An antibody Fv against a Chloroflexota DUF1858 protein

The target was a DUF1858 domain-containing protein from a Chloroflexota bacterium, possibly one domain of the full protein. Its site combined acidic and nonpolar helix residues with a loop rich in aromatics.

Target sequence: MARRMRITRKTRIEDILDRYPHAVAVLDEFGVYFDPFTYVNLKATVEEAAGYNAVKDHKAFLHALQKAVDNPPPKE

Starting Fv: VH: EVQLQQSGPELVKPGASVKVSCKASGYDITKYGTYWVKQNHGESLEWIAYINPKDDNLFYNQKFQGKATVTLDKSSSTAFMHLNSLTSEDSAVYYCARFTSSRGFWGQGTLVTVSA VL: QAVVTQESALTTSPGETVTLTCRSSTGAITMDNWVNWVQEKPDHLFSGLIGVTSIRYPGVPARFSGSLTGDKAVLTITGAQTEDEAIYFCALFYDNQWVFGGGTKLTVL

Co-folded model of the target and the binder:
């Protein structure tokens, strides 16, 4: 069994996406996204990204990220 | 479901102006940037502008400065692009789009025809 | 100003692997160019495929992948399908500007 990442408020967004790129959909759902004009969120922790983007429910955000990590899509 | 629905085709005379609308549904337009793109006759694409409501960030392709003005009406979830002083070179299909690290949604396009 | 160059046309067959390339006049394409791949199907139907060089958008089939190879950005379709017949554009970000390539028309016979 591959060890799943435990998502905390201190986990960096880029570390989540490095192992679980499908989690980008959760980020987008909560208004946390990247383009060259808004790159700052990649280097942020979960709590920093939630604060910067005014995520209303930080616990829901954190739980959604953990759920995505726990349920990876099938390979290929 | 995310949708970007654009206003209908425009047939205008040289020297006129047109305002293309792009209504977003299925997401909060005030949270994401909106791109505007021109598709010329020969299929080529040109980026026009970007507007991000979070920081009032406006970026224009230098080629379109003075030609295009983009705005956002938060209350109606609608982005707008105004093109002024139209010539036949402005005849094209114009798109709004949201393309980020996680999404790549495009509007259906708005045909603008400038004819004498 | 950057000029972005793509093959004008490619032909492939169902089940084959095809590689579309994207080159910049300014030099090697890197992660700082935020490469985006877009598909245009008939009647101006545009869909994003890949952002940030290699991130496949939700709902995009797994046969599409993006990468950097040598100096180029590459879109690979592993096991092409007839519905993949379309025009494919790459876009690069450089100096606060987005620049599109000329597009590659892919025919699947």

All structures and binding outcomes here were computed, and none came from an assay. Numbering is sequential along each chain; binder residues carry VH or VL, and unlabelled residues are the target's. Each candidate was built on and compared with the reference, the best design up to that point.

VL M31→R replaced a CDR-L1 methionine that had no steady target contact. When this swap was introduced, predicted binding improved, and the candidate became the reference. The arginine formed salt bridges with E14 and D18, probably benefiting from an acidic patch that methionine could not use. Several VH contacts also shifted.

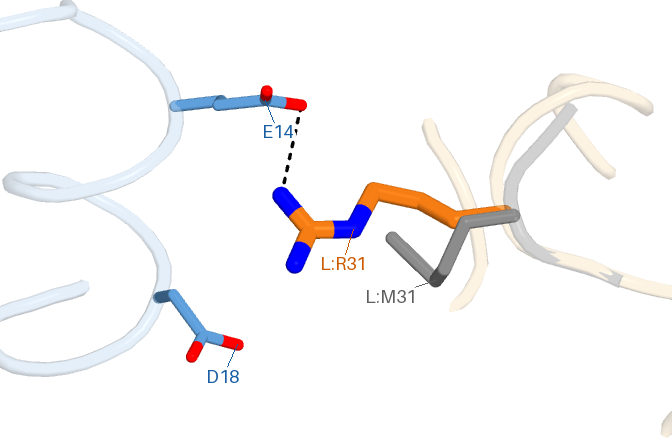
VL M31→R near E14 and D18, with the old binder laid onto the new pose; close-ups show old side chains gray, new ones orange and target residues blue. Here and below, any dashes link polar atoms that lie close in one sampled model; some don't hold up in repeat predictions, and the text doesn't count them.

VH F59→M + VL W34→L changed a CDR-H2 phenylalanine resting on F37 and a CDR-L1 tryptophan covering F34, D35, P36 and L42. The variant was predicted to bind less strongly and was dropped. Methionine still met F37, but leucine reached only F34 and P36. Reduced coverage was a likely cause, though the swaps were not separated.

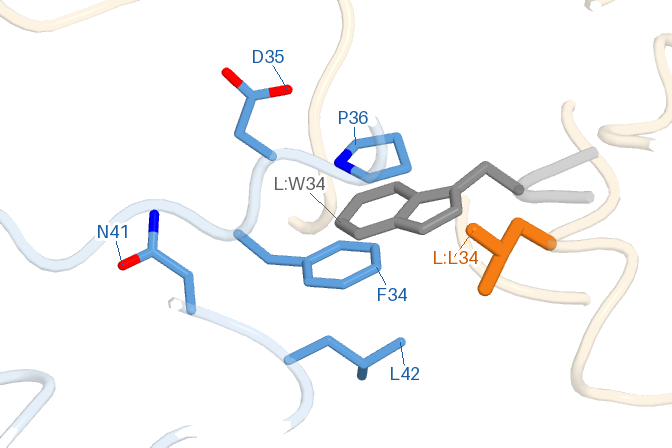
VL W34→L beside F34, D35, P36, N41 and L42.

VH S102→L altered a CDR-H3 serine that grazed V24, D28 and V32. In the model, the target found this an essentially unchanged partner, so the reference stayed. Leucine lay against V24 and L27; why that added nonpolar contact brought no gain was unclear.

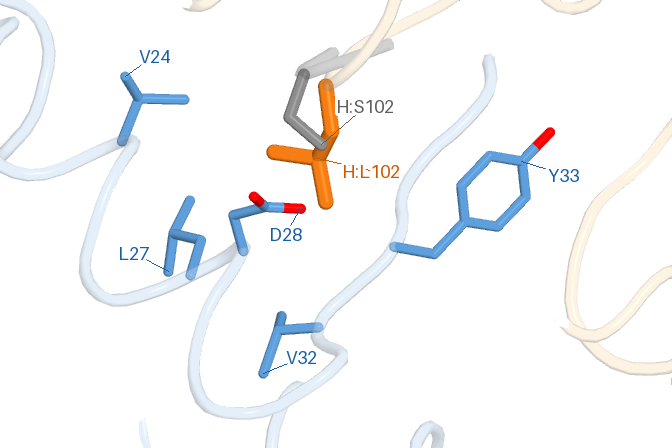
VH S102→L among V24, L27, D28, V32 and Y33.

VH G33→L added a side chain to a CDR-H1 glycine that only brushed Y33. The predicted interface was far less stable, and the swap was discarded. No reliable pose emerged, so the contacts could not explain the loss, although leucine may have been too bulky here.

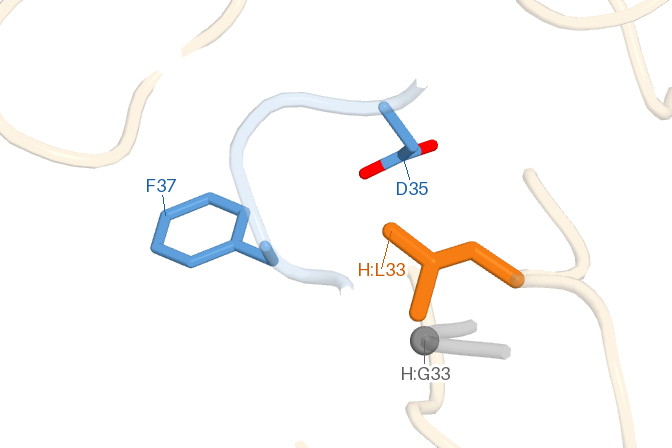
VH G33→L with D35 and F37.

VH G33→P changed the same glycine at the edge of Y33. Under this swap, predicted binding was unaffected, and glycine was retained. Proline settled against Y33, suggesting room for a compact ring where the longer leucine did not fit.

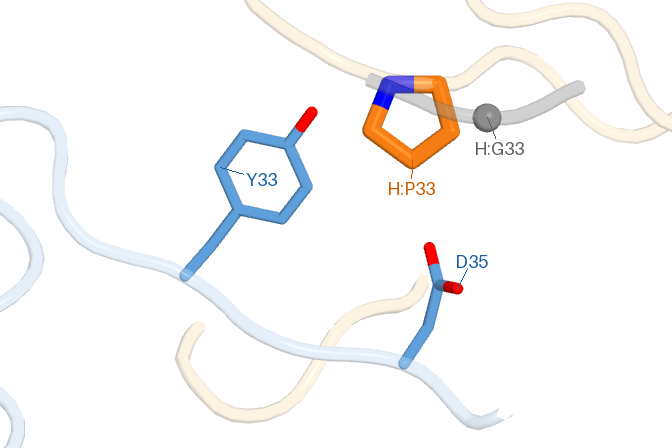
VH G33→P near Y33 and D35.

VH K31→F + VH R103→P replaced a CDR-H1 lysine whose backbone hydrogen-bonded to Y33 and a CDR-H3 arginine salt-bridged to D28. With both introduced, computed binding was essentially unchanged, and neither was kept. The new residues made only glancing contact with Y33 and D28, respectively. The lost bonds may have mattered little, or been offset by a new hydrogen bond from VH T100 to the F34 backbone.

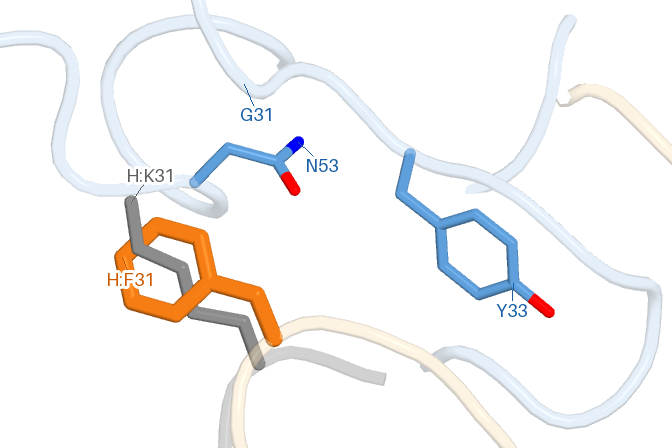
VH K31→F near G31, Y33 and N53.

VL W34→F shrank the ring system lying across F34, D35, P36 and L42. This variant was expected to bind less strongly than the reference and was set aside. Phenylalanine held P36 and L42 but lost F34 and D35. As with leucine, the smaller side chain apparently could not span the surface that tryptophan covered.

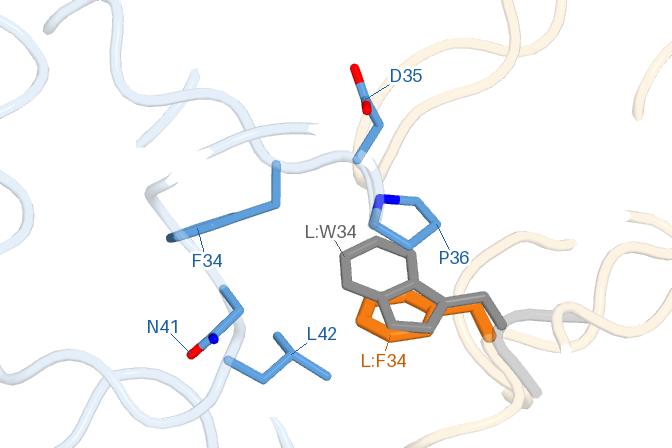
VL W34→F beside F34, D35, P36, N41 and L42.

VH S101→I replaced a CDR-H3 serine that lay against F34 and hydrogen-bonded to its backbone, partly through its own main chain. The target was predicted to find this a tighter partner, and it became the reference. Isoleucine preserved the main-chain bond and nestled among L17, L27, F34 and L42. It probably filled a hydrophobic hollow for which serine was too small and polar.

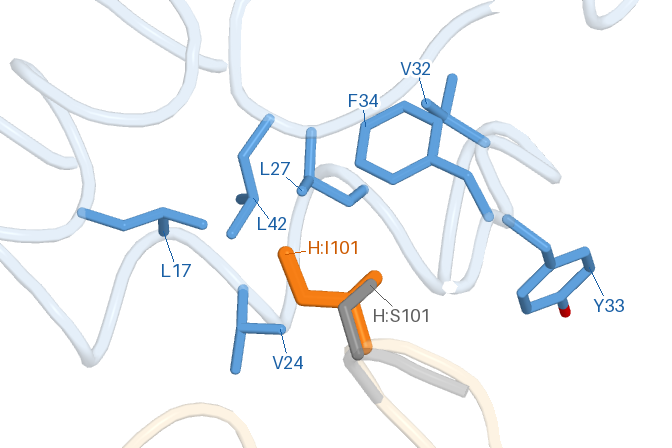
VH S101→I among L17, V24, L27, V32, Y33, F34 and L42.

VH Y32→F removed the hydroxyl from a CDR-H1 ring resting on Y33. The modelled interface was about as stable as before, and the reference stood. Phenylalanine kept that contact, suggesting that the hydroxyl contributed little.

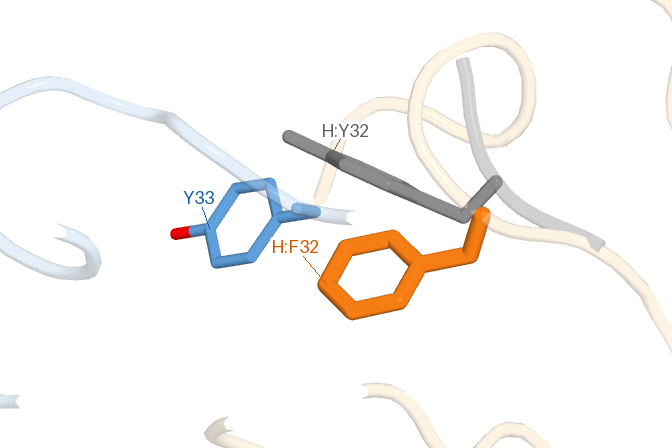
VH Y32→F beside Y33.

VH T100→D + VL N96→T changed a CDR-H3 threonine against Y33 and a CDR-L3 asparagine that skimmed F37. Under these swaps, predicted binding was unaffected, and the candidate was not adopted. Both replacements made much the same contacts as before, which may explain the tolerance.

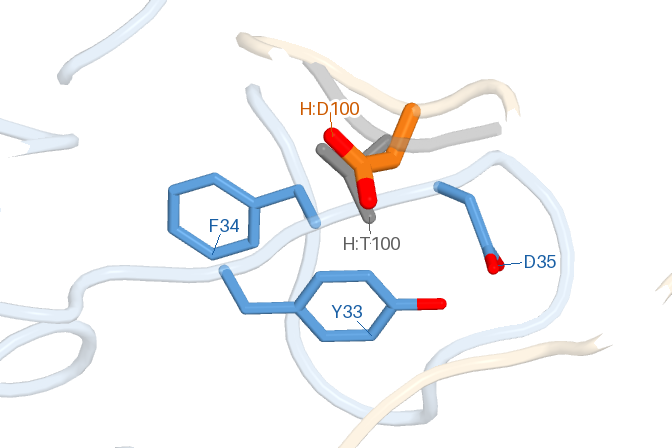
VH T100→D near Y33, F34 and D35.

VL W34→F was tried again, now alongside VH I101, with the tryptophan still covering F34, D35, P36 and L42. When it was introduced, predicted binding weakened, so tryptophan stayed. Phenylalanine again reached only P36 and L42; the isoleucine apparently did not relieve the need for a broad ring.

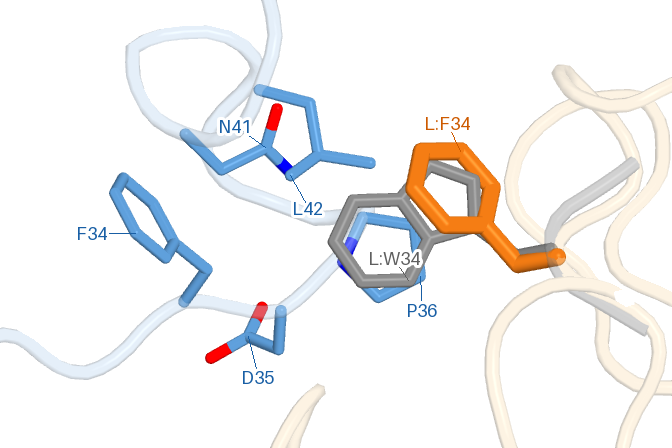
VL W34→F with F34, D35, P36, N41 and L42.

VH Y32→F + VL S54→K paired the hydroxyl removal beside Y33 with a change to a CDR-L2 serine lacking steady contact. The variant was predicted to bind more strongly and became the reference. Phenylalanine stayed on Y33, while lysine lay against P21, salt-bridged to D18 and hydrogen-bonded to its backbone. Because VH Y32→F alone had been neutral, the gain probably came from this second positive charge at the acidic patch.

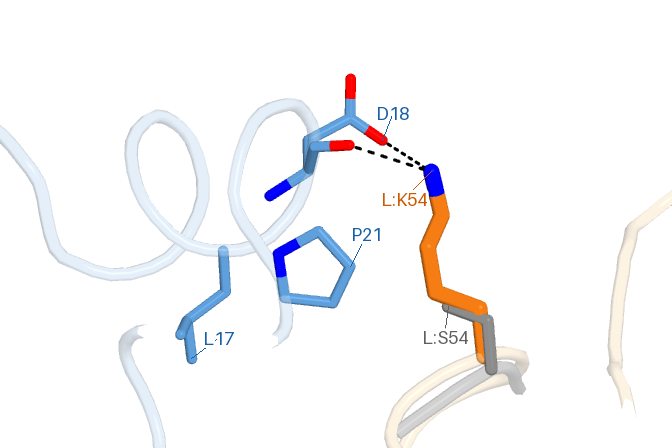
VL S54→K near L17, D18 and P21.

VH D55→K + VL I55→W replaced a CDR-H2 aspartate hydrogen-bonded to Y52 and a CDR-L2 isoleucine against L17 and V24. In the model, the target found this a far looser partner, and it was rejected. Lysine made no steady contact, and tryptophan met L17 and L42 but left V24. The lost hydrogen bond, the added bulk or both could have been responsible.

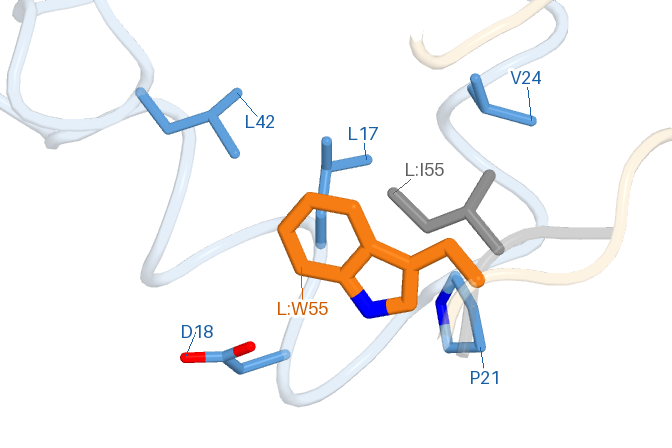
VL I55→W among L17, D18, P21, V24 and L42.

VH T100→D + VH R103→Y changed a threonine now only brushing Y33, F34 and D35, and the arginine paired with D28. The predicted interface was more stable, making this the reference. Aspartate remained peripheral, whereas tyrosine hydrogen-bonded to D28 and lay against both D28 and Y33. VL R31 also gained a salt bridge to D15. The tyrosine's mix of polar and ring contacts was a plausible explanation, but neither swap was tested alone.

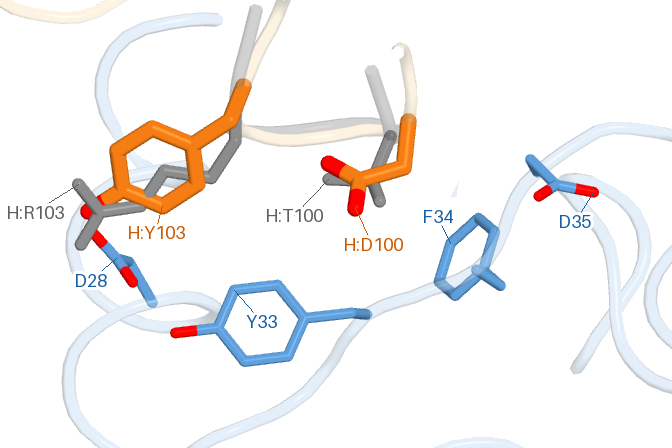
VH T100→D + VH R103→Y near D28, Y33, F34 and D35.

VL N96→T altered the asparagine, which by then rested on F37. Under this swap, computed binding was unaffected, and asparagine was kept. Threonine only grazed F37, so this contact seemed to matter little.

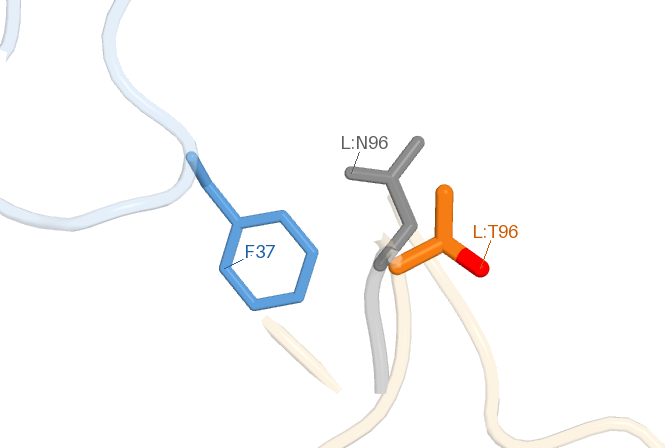
VL N96→T beside F37.

VH Y50→Q + VH Y103→N removed two tyrosines: one in CDR-H2 that hydrogen-bonded to D35 and lay against D35 and F37, and the one on D28 and Y33. When both swaps were introduced, predicted binding weakened sharply, and the reference stayed. Glutamine kept the D35 hydrogen bond and F37 contact, but asparagine scarcely reached D28. Lost aromatic surface probably contributed, though each swap's share was unknown.

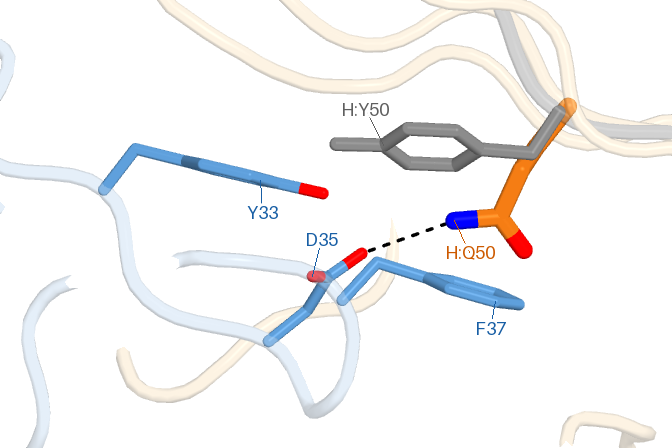
VH Y50→Q near Y33, D35 and F37, with the old binder laid onto the new pose.

The best design carried VH Y32→F + VH T100→D + VH S101→I + VH R103→Y + VL M31→R + VL S54→K. It had a confidently modelled interface and was predicted to bind far better than the starting Fv.

Final Fv: VH: EVQLQQSGPELVKPGASVKVSCKASGYDITKFGTYWVKQNHGESLEWIAYINPKDDNLFYNQKFQGKATVTLDKSSSTAFMHLNSLTSEDSAVYYCARFDISYGFWGQGTLVTVSA VL: QAVVTQESALTTSPGETVTLTCRSSTGAITRDNWVNWVQEKPDHLFSGLIGVTKIRYPGVPARFSGSLTGDKAVLTITGAQTEDEAIYFCALFYDNQWVFGGGTKLTVL

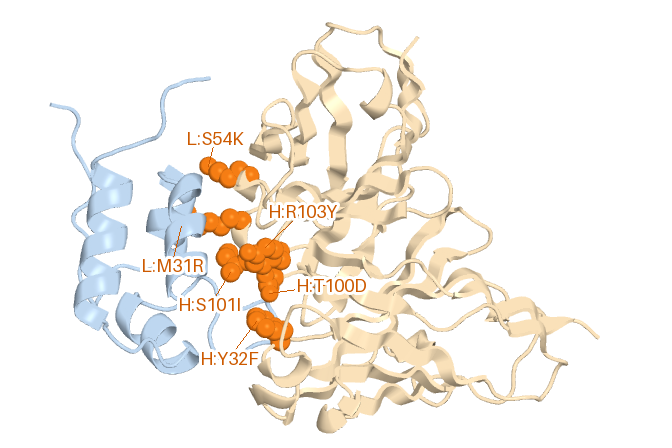
The final complex, with the target pale blue, the binder pale orange and side chains differing from the start as orange spheres.

The predictions favored long, positive side chains at VL 31 and VL 54, facing E14, D15 and D18. They favored a branched hydrophobic residue at VH 101, near L17 and F34, with its main-chain bond to F34 intact, and tryptophan at VL 34 across F34, D35, P36 and L42. VH Y35, VH W47, VH Y50, VH F59, VL F93 and VL W98 formed an aromatic surround for F37, though none was varied alone. Evidence from paired swaps supported keeping tyrosines at VH 50 and VH 103 for D35 and D28, aspartate at VH 55 for Y52, and isoleucine at VL 55 for L17 and V24.

The predictions disfavored leucine at VH 33, a smaller side chain at VL 34, replacing both of those tyrosines with amides, and combining VH D55→K with VL I55→W. The swaps tried alone at VH 32, VH 102 and VL 96 made little predicted difference.